Client: The target is the flagellar secretion chaperone FliS: MAGGRTGGDDVTPTGYRAYQKVQVETASPYKWIPMLFREACISTEMAIEAIGRKDYPLANERLIKAQEILMELMGALDLRVEIAQNLHQLYAYIHGLLVEGNVKKDTAVLGQALGMLKELYETWSAAERSVQAGAATAGGGVSVAR

The starting design is a 78-residue minibinder: MLKEYRKVVKLFLKAVENMHDNYKKRNGDGEPDKSFKNLISRLKKLLKLLDKEEDDDLSEEEEEEAEEEFKELFVYAI

Predicted structure:
């Protein structure tokens, strides 16, 4: 695959190249991005449940966490890349739904945000597996030094 | 490898289309609407290339195009 891994480093000696050049588990965007979406889903679900039992302080705490996660995802984007601007708008939309749902204690709006977060979690989890499988398969299927 | 890309692209396209429908129902047109449309257009174009690969009908140039577009969407933005 031309261009694929040519701009980055290799994973071979000590682990995964996250920002392409560091240890696997702490450095790979493909690991921490799905983790953040999962945490946002969990926090939003907890908030919806908390609203249902009128535990508004817990709901607010969980929704602030979910909003912070979206801000981290937006902050990680390289806006010099054109598509990152579009991704930023997507994440900003979800962030806005979380803010609105929290202010209004509106579980329908929060449910809509949760659905979006779940779909993005599935997307980035599949992207992580695609990158991991590509690196491992290339190593196994193509002669990468062992 | 391009089969795995196809799965990722289909999931993202579904997510963006659902978000776009939600946005339109709540707000109508605006700046986010343009971003949704742009992403959908790019994802559909990439999916077409990846569908050709499924039929073993992809040229080397088209394969490079699909790989680069996938990286634009899921790698270079981060």
């Amino acid at each position: 695959m031309a261009g694929g891994r040519t701009g980055g480093d290799d994973v071979t000696p000590t682990g995964y190249r996250a920002y392409q050049k560091v240890q696997v588990e702490t450095a790979s965007p493909y690991k921490w991005i799905p983790m953040l979406f999962r945490e946002a889903c969990i926090s939003t679900e907890m908030a919806i449940e908390a609203i249902g039992r009128k535990d508004y302080p817990l709901a607010n705490e969980r929704l602030i966490k979910a909003q912070e996660i979206l801000m981290e995802l937006m902050g990680a984007l390289d806006l010099r890349v054109e598509i990152a601007q579009n991704l930023h708008q997507l994440y900003a939309y979800i962030h806005g739904l979380l803010v609105e749902g929290n202010v209004k204690k509106d579980t329908a709006v929060l449910g809509q945000a949760l659905g979006m977060l779940k779909e993005l979690y599935e997307t980035w989890s599949a992207a992580e597996r695609s990158v991991q499988a590509g690196a491992a398969t290339a190593g196994g299927g193509v002669s990468v030094a062992r | 490898m391009l089969k795995e890309y196809r799965k990722v692209v289909k999931l993202f396209l579904k997510a963006v289309e659902n978000m776009h429908d939600n946005y339109k129902k709540r707000n109508g047109d605006g700046e986010p609407d343009k971003s949704f449309k742009n992403l959908i257009s790019r994802l559909k174009k990439l999916l077409k290339l990846l569908d050709k690969e499924e039929d073993d009908d992809l040229s080397e140039e088209e394969e490079e195009e699909a790989e680069e577009e996938f990286k634009e969407l899921f790698v270079y933005a981060i």

Where does it sit?

Consultant: On a mostly helical site, where target Leu87, Leu90, Tyr93, Met116, Leu120 and Trp124 offer hydrophobic surface among polar residues such as Asn86, Glu100 and Glu119. All structures and binding effects here are computed, not measured. Replacements are always in the binder, and the partners they touch belong to the target. The reference is the best design so far.

Client: Binder Met19 rests against target Leu90, Ile94 and Met116. Say we introduce M19R. Gain, loss, or no real change in binding?

Consultant: A large predicted loss. The variant has no reliable pose, probably because a charge is costly to bury among hydrophobic residues.

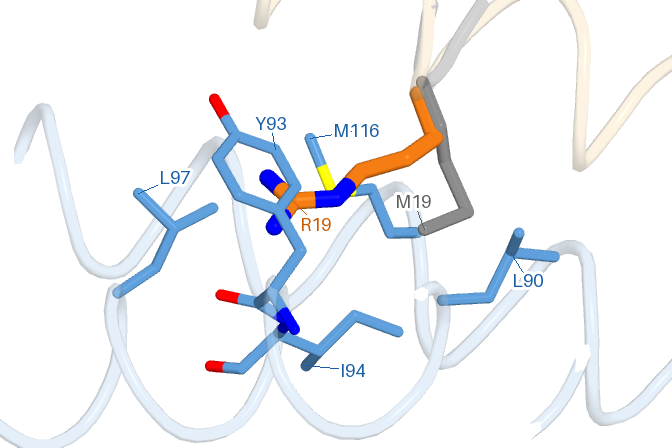
M19R laid onto the earlier pose near target Leu90, Ile94 and Met116, with the old side chain gray, the new orange and target residues blue. These views use one predicted model apiece and draw its polar contacts as dashes; only those that persist from model to model count as bonds in the text.

Client: Phe12 touches Leu87, Leu90, Leu120 and Thr123, while Ala77 meets Ala84 and shares a backbone hydrogen bond with Asp78. Would F12I with A77I be preferred over the reference?

Consultant: No, the reference is predicted to bind far better. The pose shifts, putting Ile12 against Thr123 and Trp124, and Ile77 against Trp124, Ala127, Glu128 and Val131. Losing either the leucine contacts or the backbone bond could be responsible.

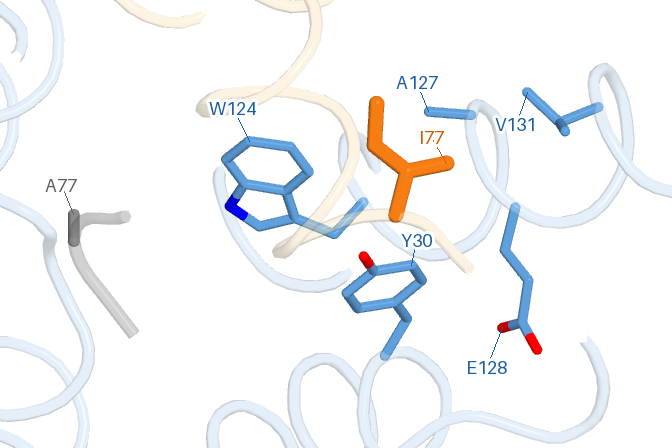
A77I near target Trp124, Ala127 and Val131, with the old binder laid onto the new pose.

Client: Lys14 grazes Glu119, and Arg26 lies on Leu97 while forming a salt bridge with Glu100. If K14M and R26H were the only differences, would binding stay the same?

Consultant: No, it is expected to decrease. Met14 has no stable partner, and His26 only brushes Tyr93 and Gln112. The missing salt bridge is a plausible cause, though neither replacement is isolated.

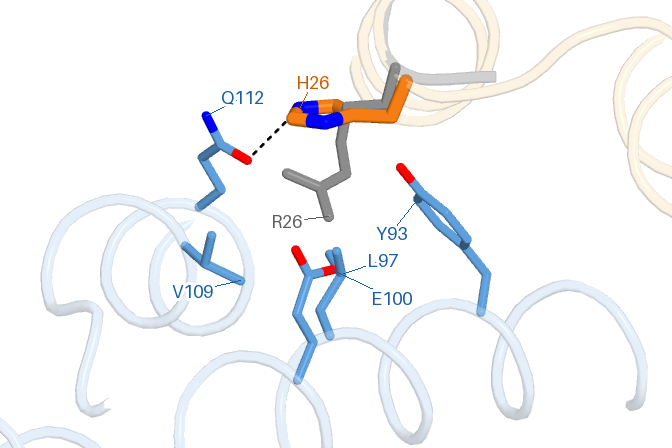
R26H with target Tyr93, Leu97, Glu100 and Gln112.

Client: Say we make K14R alone, at that marginal contact with Glu119. Gain, loss, or no real change?

Consultant: No real change is predicted. Arg14 keeps the charge and likewise just grazes Glu119.

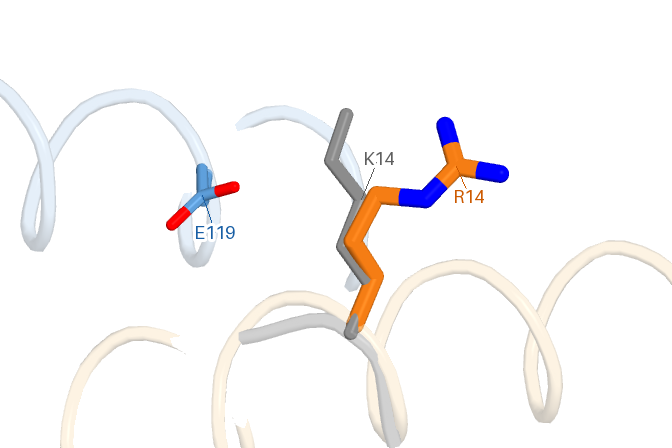
K14R beside target Glu119.

Client: Asn38 touches Asn86, and Leu39 touches Ile83, Asn86 and Leu90. Would the N38F and L39M variant be preferred?

Consultant: No, neither design is predicted to bind better. Those contacts persist, Met39 adds Leu87, and binder Ser35 gains a hydrogen bond to Gln89, apparently without net benefit.

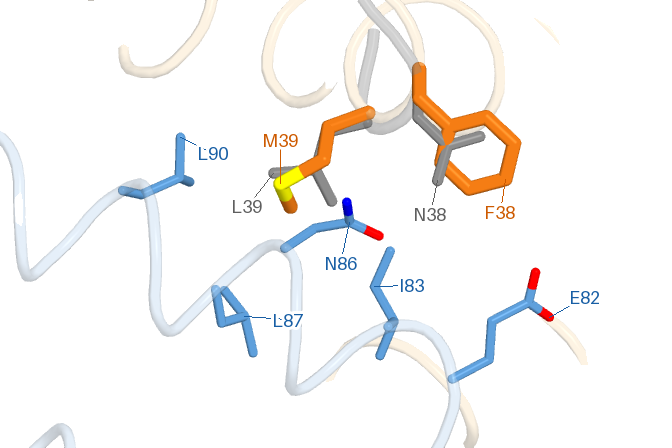
N38F and L39M with target Ile83, Asn86, Leu87 and Leu90.

Client: Glu67 has no stable partner, while Phe74 touches Trp124 and makes a backbone hydrogen bond to Tyr30. Before altering those, consider Val8, which sits against Ala126 and Ala127, and Arg26, with its Leu97 contact and Glu100 bridge. Would binding hold with V8M and R26K?

Consultant: No, predicted binding falls sharply, and no dependable pose emerges. Methionine may crowd the alanines, or lysine may bridge less well, but there are no contacts to settle it.

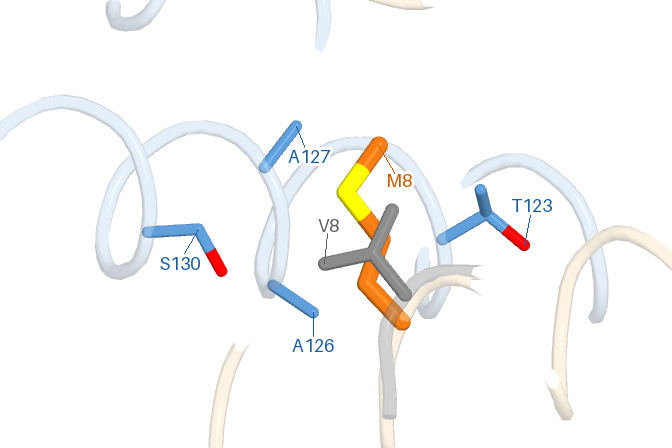
V8M with target Thr123, Ala126, Ala127 and Ser130.

Client: Now say we introduce E67R and F74Y, replacing the unpartnered glutamate and the phenylalanine by Tyr30 and Trp124. Gain, loss, or neither?

Consultant: A predicted loss. Tyr74 lies on Ala127 and Val131 instead, and the hydrogen bonds to target Tyr30, Asp78 and Asn86 from binder positions 74, 77 and 35 disappear. Arg67 stays unpartnered, so the relocated ring is the likelier cause, though unproven.

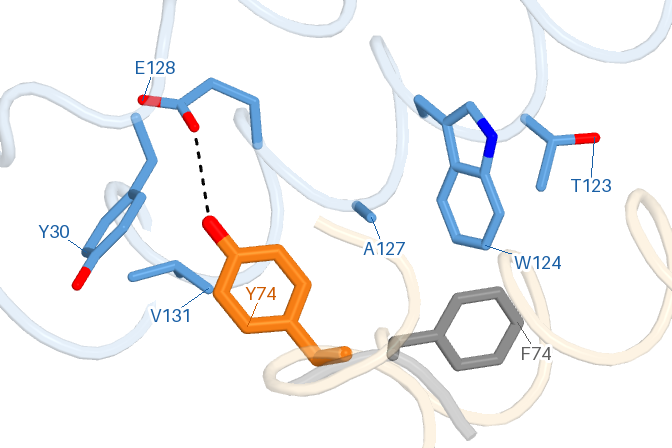
F74Y with target Tyr30, Trp124, Ala127 and Val131.

Client: Tyr76 only skims Asp78 and Val81. Would Y76D be preferred?

Consultant: No, the two are expected to bind alike. Asp76 skims the same residues, probably too lightly for its chemistry to matter.

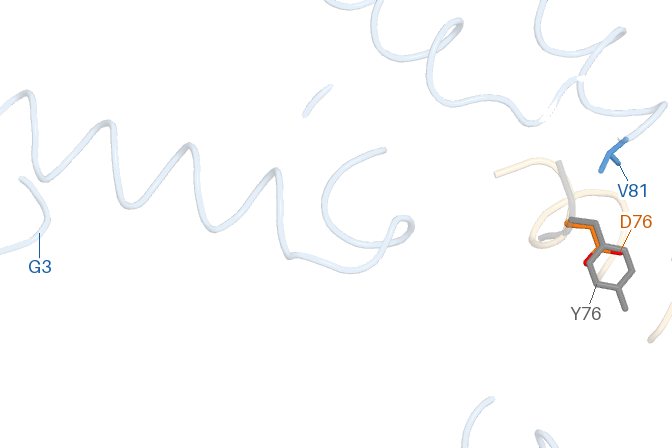
Y76D with target Gly3 and Val81.

Client: The binder's terminal Ile78 nestles against Pro29, Ile33 and Trp124. With I78L as the only difference, would binding stay the same?

Consultant: Yes, according to the prediction. Leu78 keeps those partners and adds Tyr30, suggesting that this hydrophobic patch accepts either shape.

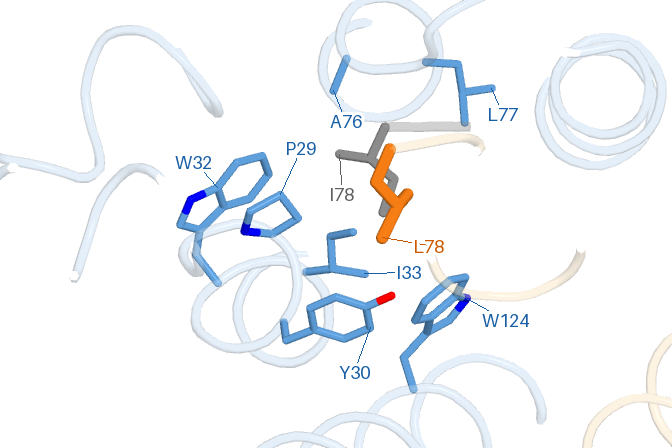
I78L with target Pro29, Tyr30, Ile33 and Trp124.

Client: Asn22 hydrogen-bonds to Tyr93 and Gln112 and touches Met116, while Glu67 has no lasting contact. Suppose we make N22L and E67N. Gain, loss, or no real change?

Consultant: A computed loss. Leu22 touches the same residues, but its side chain cannot hydrogen-bond. That may explain the result, although a contribution from the unpartnered Asn67 cannot be excluded.

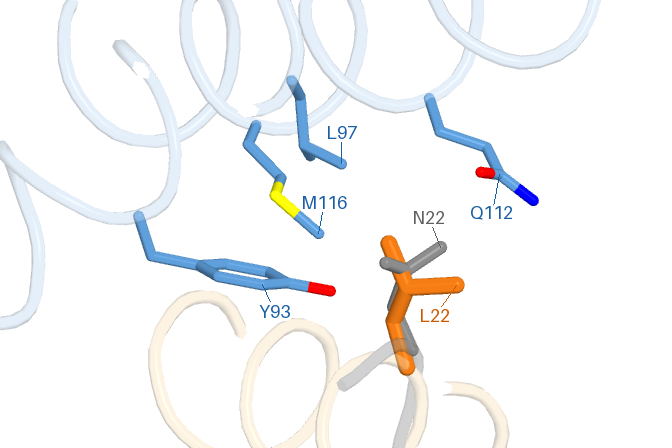
N22L with target Tyr93, Gln112 and Met116.

Client: Back to Met19, against Leu90, Ile94 and Met116. Would M19I be preferred over the reference, which is still the starting design?

Consultant: Yes, it is predicted to bind better and becomes the reference. Ile19 keeps Leu90 and Met116 and trades Ile94 for Tyr93, while binder Leu11 gains a backbone hydrogen bond to Thr123. A stiffer, branched hydrophobic residue may seat the helix better.

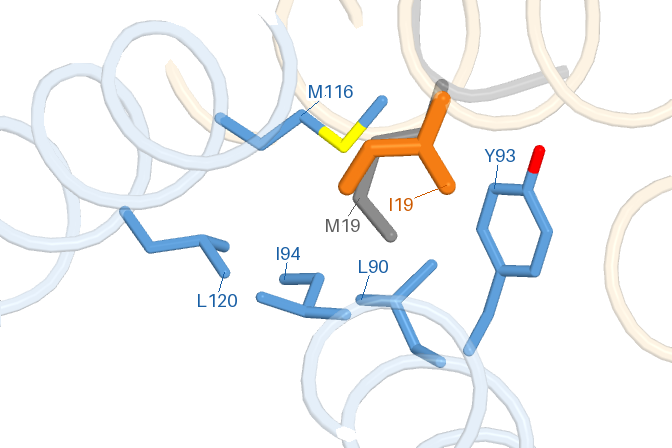
M19I with target Leu90, Tyr93, Ile94 and Met116.

Client: Asn38 now hydrogen-bonds to Asn86, and Ile78 still meets Pro29, Ile33 and Trp124. Would binding be unchanged with N38E and I78V?

Consultant: Yes, modelled binding is about the same. Glu38 keeps the bond, and Val78 loses Trp124 but retains Pro29 and Ile33, which may suffice. Neither is carried forward.

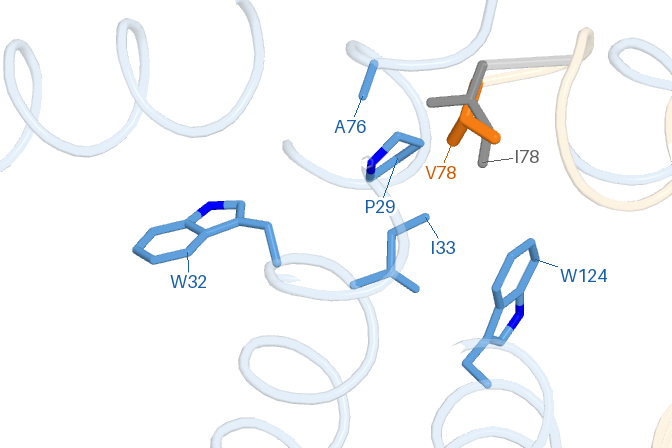
I78V with target Pro29, Ile33 and Trp124.

Client: Glu31 brushes Gln89, and Phe70 brushes Ser130. Say we introduce E31Q and F70W. Gain, loss, or neither?

Consultant: No real change is expected. Gln31 has no stable contact and Trp70 hardly reaches Ser130, so both positions seem peripheral.

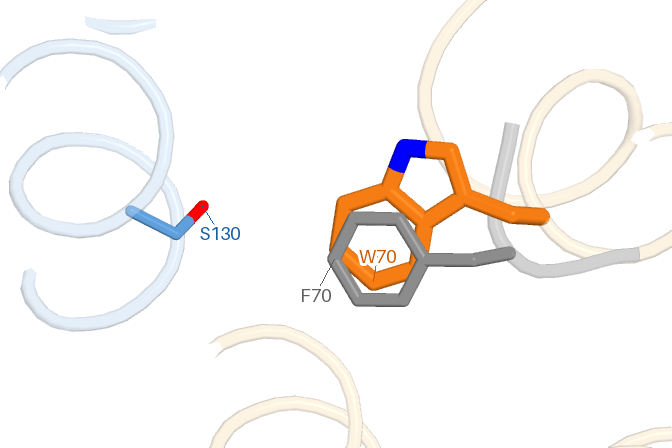
F70W beside target Ser130.

Client: Ser35 hydrogen-bonds to Asn86 and touches Gln89. Would S35A be preferred?

Consultant: No, neither has a predicted advantage, so the serine stays. Ala35 rests against both residues, suggesting that the bond is dispensable.

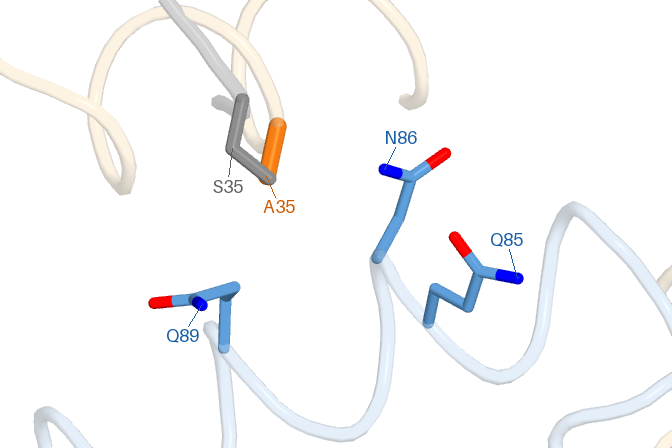
S35A with target Gln85, Asn86 and Gln89.

Client: Phe12 touches Leu87, Leu90 and Leu120 and has a backbone hydrogen bond to Thr123, while Ser35 engages Asn86 and Gln89. Would binding stay the same with F12W and S35R?

Consultant: No, it is predicted to decrease. Trp12 gains Trp124 but loses Leu90 and the backbone bond, while Arg35 hydrogen-bonds to Gln85 and Asn86. Either larger side chain could disturb the fit.

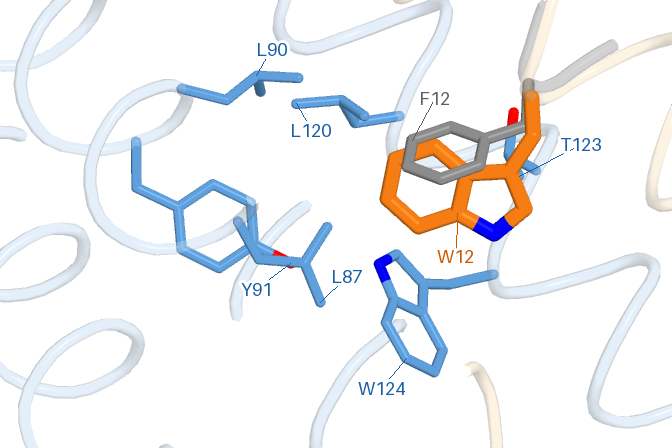
F12W with target Leu87, Leu90, Leu120, Thr123 and Trp124.

Client: Glu4 lies against Ser130, and Ser35 against Asn86 and Gln89. Say we combine E4K and S35A. Gain, loss, or no real change?

Consultant: A predicted gain, and both enter the reference. Lys4 makes a backbone hydrogen bond to Ser130 and reaches Gly134, and Ala35 touches Asn86 and Gln89. Binder Tyr5 also picks up Ser130, and Ile78 picks up Tyr30. Since S35A alone makes little difference, E4K probably drives the gain, perhaps by settling the start of the helix.

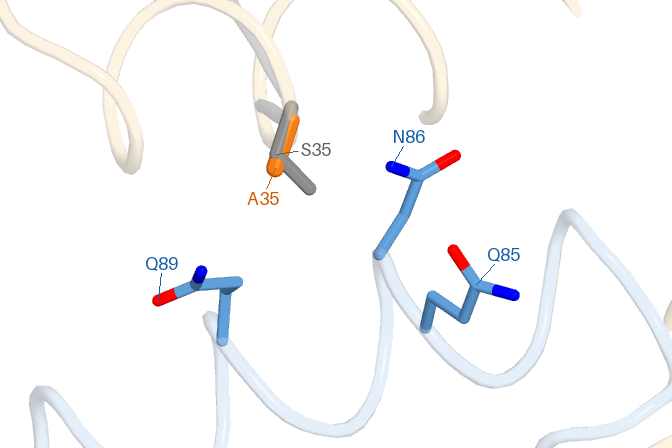
S35A, in the variant with E4K, near target Gln85, Asn86 and Gln89.

Client: With Lys4 engaging Ser130 and Gly134, and Asn38 bonded to Asn86, would K4L with N38E be preferred?

Consultant: No, the reference is expected to bind better. Glu38 keeps its bond, but Leu4 merely touches Ser130, and the contacts just gained by binder Tyr5 and Ile78 vanish. N38E is tolerated alongside I78V, which points toward K4L without proving it.

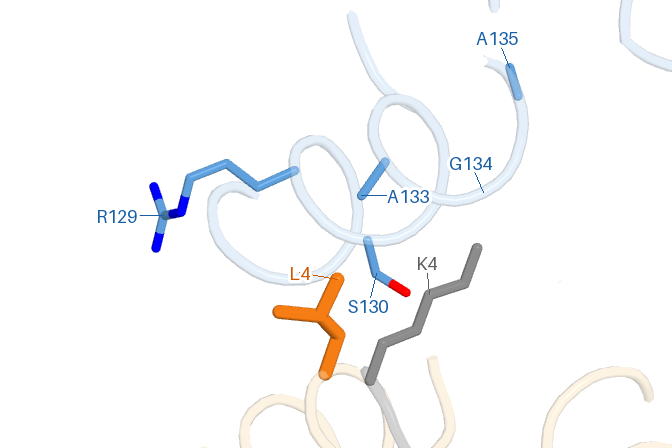
K4L with target Arg129, Ser130 and Gly134.

Client: Which design comes out best overall?

Consultant: The one carrying E4K, M19I and S35A, with a confidently modelled interface and better predicted binding than the start: MLKKYRKVVKLFLKAVENIHDNYKKRNGDGEPDKAFKNLISRLKKLLKLLDKEEDDDLSEEEEEEAEEEFKELFVYAI

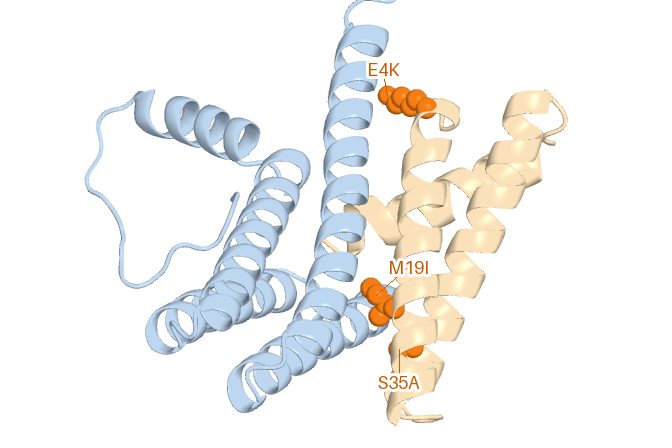
The final complex, with the target pale blue, the binder pale orange, and the E4K, M19I and S35A side chains as orange spheres.

Client: What does this target want from a binder?

Consultant: The predictions favor a closely fitted hydrophobic face on the binder's first helix: compact Val8 against Ala126 and Ala127, Phe12 against Leu87 and Leu120, and branched Ile19 against Leu90, Tyr93 and Met116. Polar residues flank it, with Lys4 at Ser130, Asn22 bonding to Tyr93 and Gln112, and Arg26 pairing with Glu100.

They also favor keeping binder Phe74 and Ala77, with their backbone bonds to Tyr30 and Asp78, and an aliphatic residue at 78. Serine or alanine suits position 35, while 38, 70 and 76 appear tolerant.

The clearest thing to avoid is a buried charge at 19. Paired replacements also argue, less directly, against resizing 8, 12 or 77, adding a hydroxyl at 74, placing leucine at 4 or 22, or giving up the arginine at 26.